# Side-chain swaps in a minibinder against a bacterial NFACT RNA-binding domain

The starting design was a 63-residue minibinder that laid its third β-strand alongside a strand of its target, a bacterial NFACT RNA-binding domain-containing protein. All structures were generated computationally, and all binding effects were predicted from them rather than measured.

Target sequence: MGSKGRPYRTLTFDGFEVLVGRGDDDNDALTFEIAEPHDLWLHVAGGTPGSHVIVRNPGRGEVPREVVERAAAAAAWYSKARGAAKVEVHVCRVADVSKPRGAPAGLVQLARWKSVRVRPEVPGREPG

Starting binder sequence: NKGFTLYVRVEKDAVGVSLIAGNTQMILTIARSKERKGKPIIKRIRKADAEKAKKLVLELARL

Predicted structure:
């Protein structure tokens, strides 16, 4: 099954599945319907439009730093900050992401986050 | 007394907003369905204006 019919793109970094939303309402479905609480959630900082990026974490442990940085580079690439040399990207658990009361699709609230600074990098095409 | 920071970035085909208030943040990215013109705005806002900014962010998310 090709990725064109899903609301997200799938990548793999060091055995971790990484999901990248395609924008618009697809980001909400990815974050609140597909992702699980122990997964990581990433998004560029500073009000920049960008995709929601999920690092699937079925083992529920700590995701290696190298995986987080590669996922952040993908988040920066799939954002309006793609052309910058370094981009700040927020990182948190999906459990720390919520919708404010009454919020429609596209709006989330973070209870806490960390940030990493990365160069935007196009992810390699992963064969099926 | 932490500040409140509002980021607004309008691009050709998307609008992004971030409102940082204390230890929390609201983040919005929406596709641009109508032409909206404007330059990026980064503004430190007063505490008294923060509740208005939250309402504005919620209203922008419905467009």
């Amino acid at each position: 099954m090709g990725s064109k019919g899903r609301p997200y793109r799938t990548l793999t970094f060091d055995g971790f599945e990484v999901l990248v939303g395609r924008g618009d309402d697809d980001n909400d479905a990815l974050t609140f319907e597909i992702a699980e609480p122990h997964d990581l959630w990433l998004h560029v900082a500073g009000g920049t439009p960008g995709s929601h990026v999920i690092v699937r974490n079925p083992g529920r442990g700590e995701v290696p730093r190298e995986v987080v940085e590669r996922a952040a580079a993908a988040a920066a690439w799939y954002s309006k900050a793609r052309g910058a040399a370094k981009v700040e990207v927020h990182v948190c658990r999906v459990a720390d992401v919520s919708k404010p009361r009454g919020a429609p699709a596209g709006l989330v609230q973070l209870a806490r986050w960390k940030s990493v600074r990365v160069r935007p990098e196009v992810p390699g095409r992963e064969p099926g | 007394n932490k500040g409140f920071t509002l980021y607004v970035r309008v691009e050709k085909d998307a609008v992004g907003v971030s409102l940082i208030a204390g230890n929390t943040q609201m983040i919005l990215t929406i596709a641009r369905s109508k032409e909206r013109k404007g330059k990026p705005i980064i503004k430190r806002i007063r505490k008294a204006d923060a509740e208005k900014a939250k309402k504005l962010v919620l209203e922008l998310a419905r467009l």

Binder Gln25, Ile27 and Thr29 formed backbone hydrogen bonds with target Leu110, Val108 and Gly106, respectively. The binder's first two strands and their connecting loop met target Gly46, Thr48, Pro49 and Lys80, while its helix rested against target Pro104 and Leu107. Each mutant was made from the running best and compared with it. Below, residues belong to the binder unless marked as the target's.

## The periphery of the interface

The first mutant carried K55R, at a helix lysine with no persistent target contact. The swap was predicted to be a non-event for binding, and the starting design was retained. Arg55 likewise made no lasting contact, consistent with a charge-preserving change away from the interface.

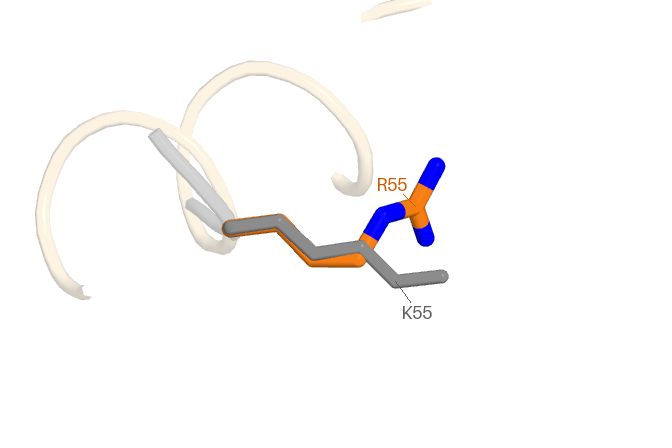
Close-up of K55R, with the old side chain gray and the new one orange; target residues, blue in other close-ups, are too distant to be drawn. In every panel, a dashed line is a polar contact in that particular model; only those that persist from model to model count as bonds in the text.

K12P replaced a loop lysine that did not engage the target. In the prediction, this mutant behaved as a binder equivalent to the running best, and it was not kept. Pro12 did not engage the target either, and the loop apparently tolerated its restricted backbone.

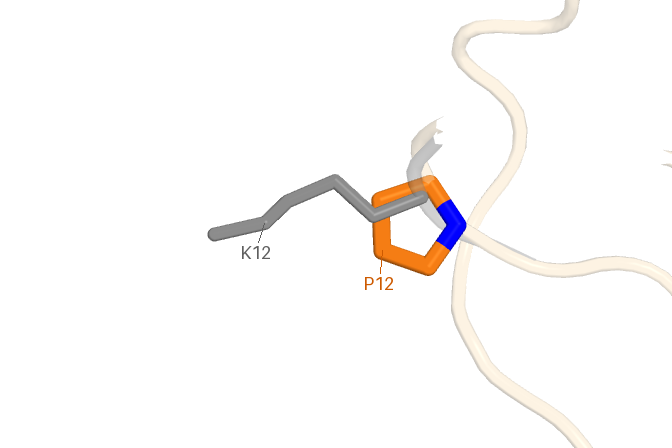
Close-up of K12P, with no target residue near enough to be shown.

E35P placed proline in another loop, where Glu35 had no stable target contact. With this swap, predicted binding got better, and the mutant became the running best. Pro35 added no contact to explain the gain. Stiffening of the loop or removal of a negative charge may have contributed.

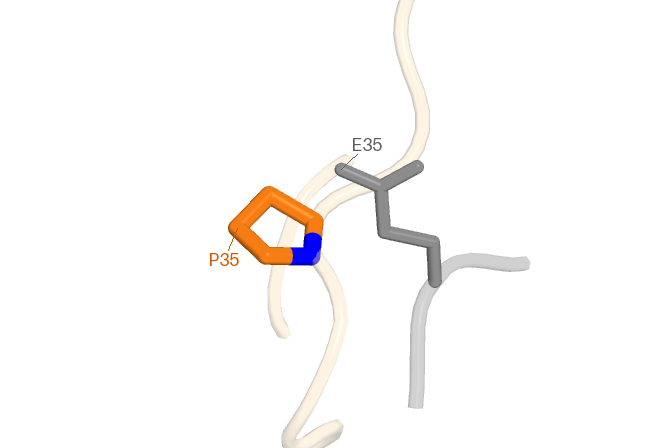
Close-up of E35P, with the old binder laid onto the new pose and no target residue within drawing range.

## The pairing strand and its neighbours

T29D and A61K were introduced together. Thr29 had touched target Pro49 and hydrogen-bonded to the backbones of target Gly50 and Gly106, while Ala61 had rested on target Pro104 and Leu107. Predicted binding after the two swaps remained comparable, and neither was carried forward. Asp29 kept both hydrogen bonds and formed another with target His43, but left target Pro49. Lys61 touched only target Pro104, and Arg9, Leu28 and Val57 each lost some packing. A short polar side chain thus seemed acceptable at position 29, although opposing effects could have cancelled.

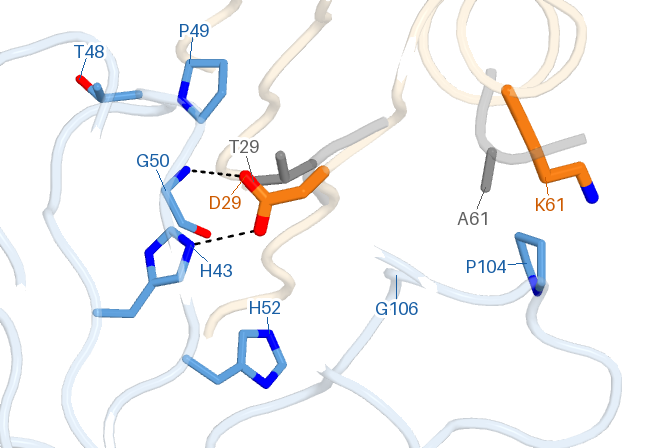
Close-up of T29D and A61K with target residues including His43, Pro49, Gly50, Pro104 and Gly106.

The next mutant combined N23M with A61W. Asn23, in a loop, had only grazed target Leu110, Ala111 and Trp113, whereas Ala61 lay against target Pro104 and Leu107. Introduced into the running best, the pair produced a large loss in predicted binding and was discarded. The binder could not be placed reliably. Tryptophan may have been too bulky where the helix met the target, unlike the flexible lysine tried before, but its effect could not be separated from that of Met23.

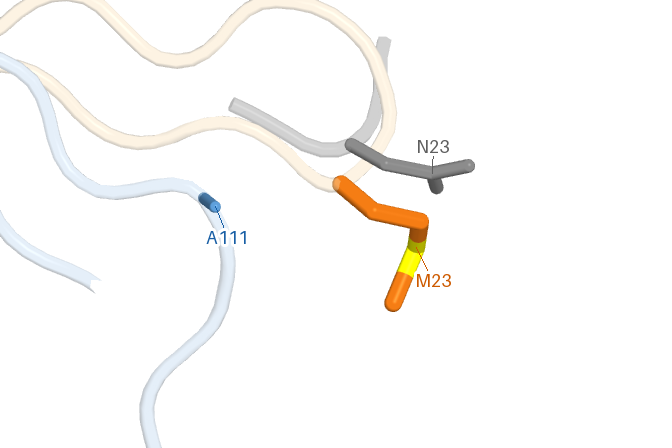
Close-up of N23M beside target Ala111, with the mutant laid onto the earlier design's pose.

I27Y altered the middle of the pairing strand, where Ile27 nestled against target Trp41, His43 and Leu110 and shared backbone hydrogen bonding with target Val108. The takeaway was that predicted binding deteriorated sharply, so Ile27 stayed. No dependable bound arrangement emerged. Isoleucine is compact, nonpolar and well suited to strands, and the longer, hydroxyl-bearing ring of tyrosine probably did not fit the same space.

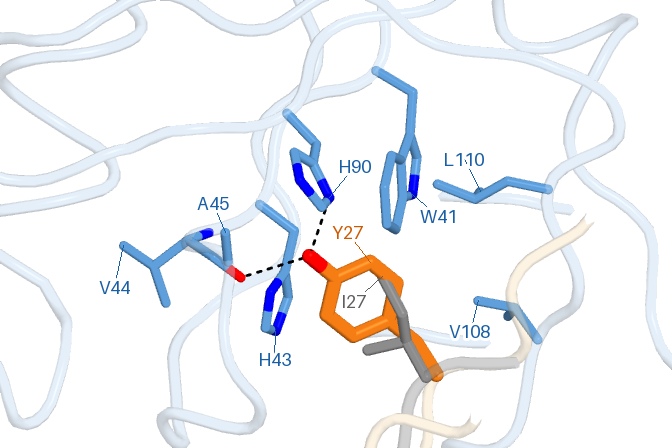
Close-up of I27Y with target residues including Trp41, His43, Val108 and Leu110.

I30H and A31K changed the end of that strand. Ile30 had brushed target Asp24 and Ala105, and the Ala31 backbone had hydrogen-bonded to the same aspartate. The pair was predicted to be a large gain for binding, and both swaps joined E35P in the running best. His30 packed against target Asp24 and hydrogen-bonded to it, while Lys31 preserved the backbone bond. Elsewhere, Arg9 shifted from target Gly47 and Thr48 toward target Lys80, Leu58 reached target Pro104, and Glu11 left target Pro49. A hydrogen-bond donor and a nearby positive charge plausibly suited the aspartate better than two nonpolar side chains, though neither swap was tested alone.

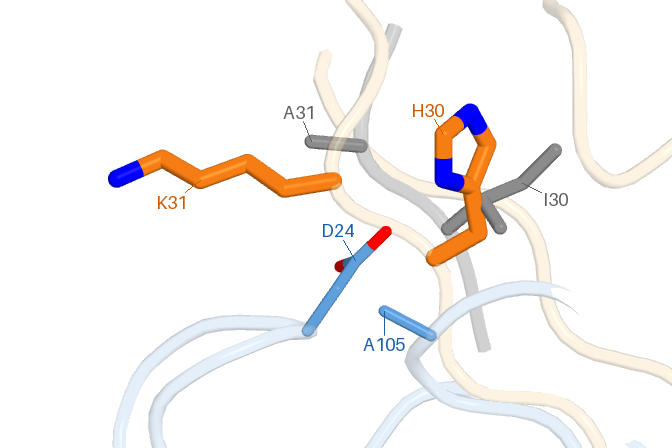
Close-up of I30H and A31K with target Asp24 and Ala105.

I27Q was then paired with T29Y. Ile27 had contacted target Trp41, His43 and Leu110, and Thr29 now hydrogen-bonded to target His43 while lying against target Pro49 and Gly50. The mutant behaved in the prediction as a severely compromised binder and was dropped. Its position on the target was uncertain. A polar amide in a largely nonpolar site, a large ring in place of a small threonine, or both could have disrupted strand pairing.

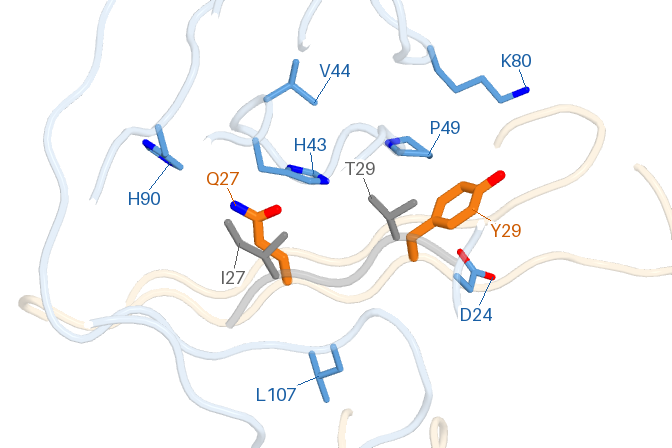
Close-up of I27Q and T29Y with target residues including His43, Val44, Pro49 and His90.

## Across the binder's sheet

V8I enlarged a first-strand valine that had no regular contact with the target. When it came to this swap, computed binding stayed about where it was, and Val8 was retained. Ile8 also remained out of contact, and the binder presumably accommodated the extra carbon.

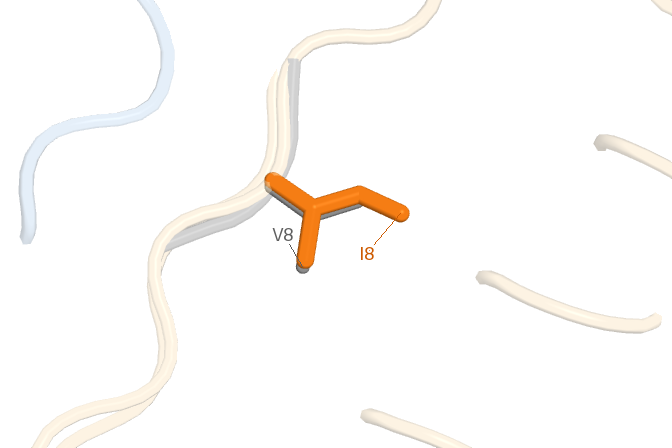
Close-up of V8I, with no target residue close enough to appear.

L28F replaced a pairing-strand leucine that lay over target Gly106 and Leu107. Predicted binding after this swap deteriorated, and Leu28 was kept. Phe28 touched the same residues, while Arg9 lost its packing against target Lys80 and Glu11 regained target Pro49. The local contacts did not explain the loss, but the larger, stiffer ring may have shifted how the binder sat.

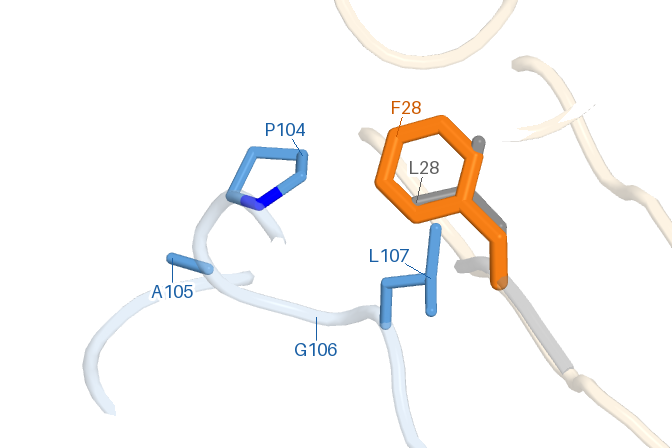
Close-up of L28F with target Pro104, Ala105, Gly106 and Leu107.

T5D and S33K changed a first-strand threonine and a loop serine, neither in sustained contact with the target. Introduced into the running best, they produced a gain in predicted binding, and both were carried forward. Neither Asp5 nor Lys33 engaged the target, and His30 kept its hydrogen bond to target Asp24 but no longer packed against it. The contacts therefore offered no explanation, and an indirect effect of the new charges was only one possibility.

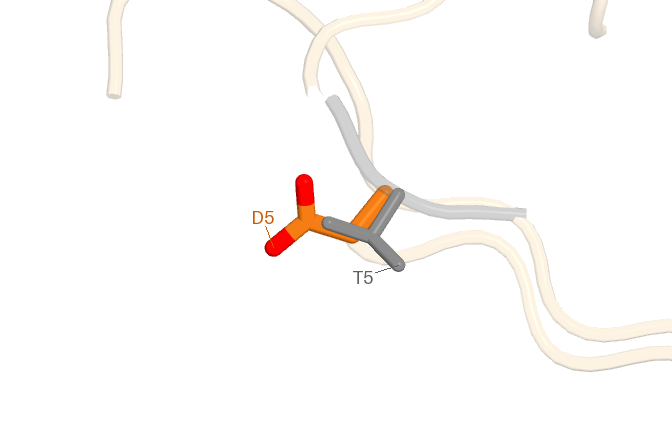
Close-up of T5D, with no target residue near enough to be drawn.

## Around target Asp24, Lys80 and Leu107

H30F and K31P replaced the residues that hydrogen-bonded to target Asp24, His30 through its side chain and Lys31 through its backbone. The upshot was that predicted binding deteriorated greatly, and the pair was set aside. Phe30 and Pro31 merely skimmed the aspartate. Further along the strand, Ile27 lost contact with target His43, and Thr29 lost its bonds to target His43 and Gly50. Phenylalanine has no side-chain donor and proline has no backbone NH, so together they probably released this end of the strand.

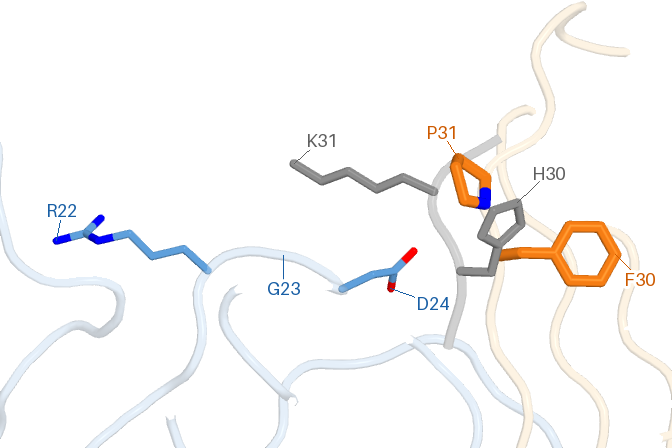
Close-up of H30F and K31P with target Arg22, Gly23 and Asp24.

Another mutant combined S18E with H30F. Ser18, on the second strand, had lightly touched target Gly46 and Gly47, and His30 had bonded to target Asp24. The combination was predicted to be a large loss for binding and was not adopted. No reliable complex was obtained. Glutamate may have crowded the target's glycine loop, which offered no complementary charge, while phenylalanine could not have replaced the histidine's hydrogen bond.

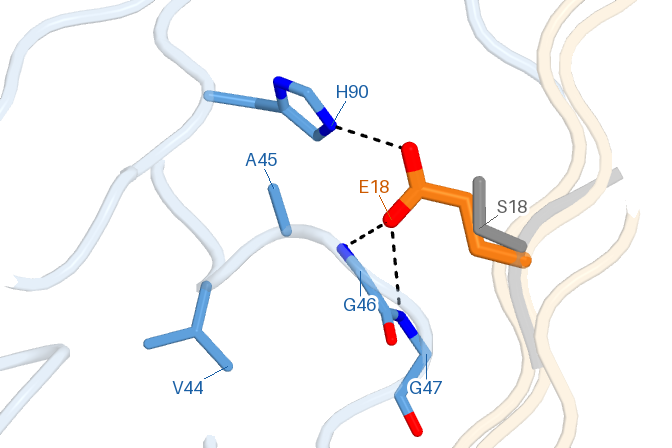
Close-up of S18E with target Val44, Ala45, Gly46, Gly47 and His90.

M26Q and H30Y replaced Met26, which rested on target Leu107, and His30, the partner of target Asp24. This mutant behaved as a much weaker binder in the prediction, leaving the running best unchanged. Gln26 left target Leu107 to touch and hydrogen-bond with target Gln109. Tyr30 lay against target Asp24 without a hydrogen bond, and Glu11 regained target Pro49. The new contacts apparently did not make up for the lost nonpolar packing, the lost bond to the aspartate, or both.

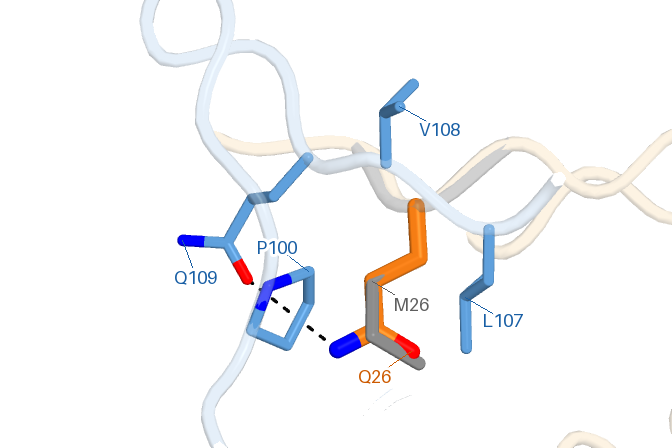
Close-up of M26Q with target Pro100, Leu107, Val108 and Gln109.

S18H was tested with L28E. Ser18 had sat at the margin of target Gly46 and Gly47, and Leu28 had covered target Gly106 and Leu107. With these swaps, modelled binding got far worse, and neither was kept. The binder had no well-defined placement. A carboxylate would be poorly matched to the target's leucine, and histidine might have been too large beside the glycine loop, but their contributions were unresolved.

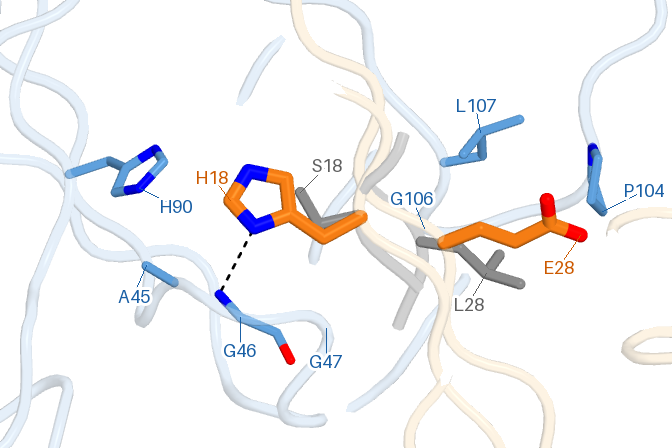
Close-up of S18H and L28E with target residues including Gly46, Gly47, Gly106 and Leu107.

E11G and T29S shortened two residues. Glu11 had leaned on target Lys80, while Thr29 had touched target Pro49 and hydrogen-bonded to target His43, Gly50 and Gly106. Predicted binding after these swaps deteriorated steeply, and the mutant was discarded. Ser29 kept the bonds to both glycines, but left target Pro49 and touched target His43 without bonding to it. Gly11 made no lasting contact, and Arg9 lost its bond to the backbone of target Lys80. A looser loop lacking its negative charge, the missing threonine methyl group, or both may have been responsible.

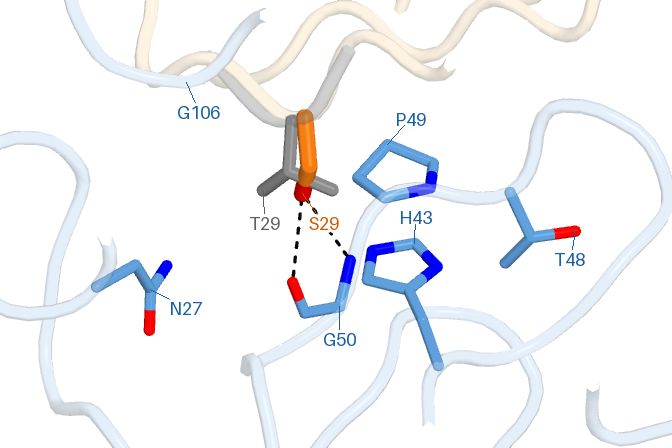
Close-up of T29S with target residues including His43, Pro49, Gly50 and Gly106.

E11G was also combined with K31P, changing the glutamate beside target Lys80 and the lysine whose backbone bonded to target Asp24. Introduced into the running best, the pair produced a large loss in computed binding and was rejected. No trustworthy bound structure resulted. Both swaps had appeared in earlier unfavorable pairs, but never alone, so loop flexibility and the missing backbone NH both remained plausible causes.

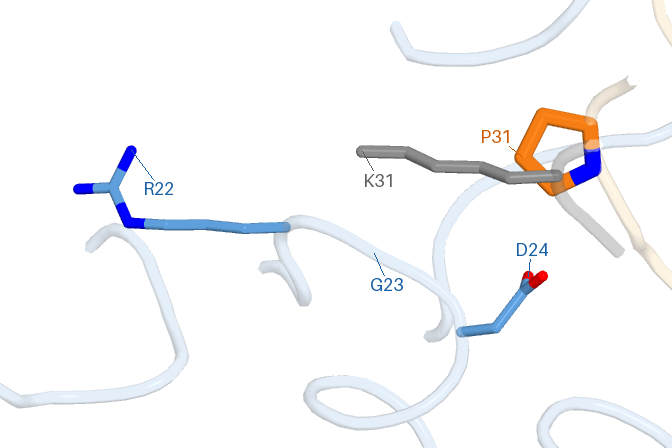
Close-up of K31P with target Arg22, Gly23 and Asp24.

## The interface as a whole

The best design overall carried T5D, I30H, A31K, S33K and E35P. It was predicted to bind far better than the starting design, and its interface was modelled with confidence.

Final binder sequence: NKGFDLYVRVEKDAVGVSLIAGNTQMILTHKRKKPRKGKPIIKRIRKADAEKAKKLVLELARL

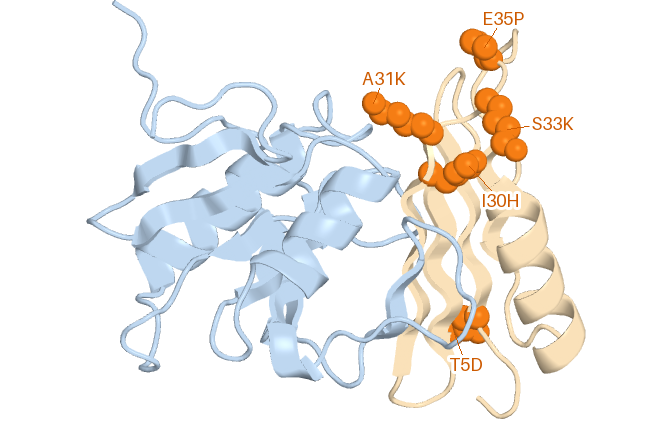
The final complex, with the target pale blue, the binder pale orange and the side chains that differ from the start shown as orange spheres.

The predictions favored a binder strand paired with the target backbone through positions 25, 27 and 29. Along it, they favored compact, nonpolar Ile27 against target Trp41, His43 and Leu110, nonpolar Met26 and Leu28 against target Leu107, and a short polar residue at position 29 able to hydrogen-bond to target His43. At target Asp24, the preferred arrangement combined the side-chain hydrogen bond of His30 with a free backbone NH at position 31. Arg9, Glu11 and Asp13 surrounded target Lys80, with Asp13 forming a salt bridge, while Val57 and Ala61 supplied nonpolar helix contacts.

The clearest choices to avoid, each tested alone, were the aromatic residues tyrosine at position 27 and phenylalanine at position 28. On the weaker evidence of paired swaps, the predictions also disfavored polar replacements at positions 26 to 28, serine or tyrosine at 29, phenylalanine or tyrosine at 30, proline at 31, glycine at 11, larger side chains at 18, and methionine at 23 combined with tryptophan at 61.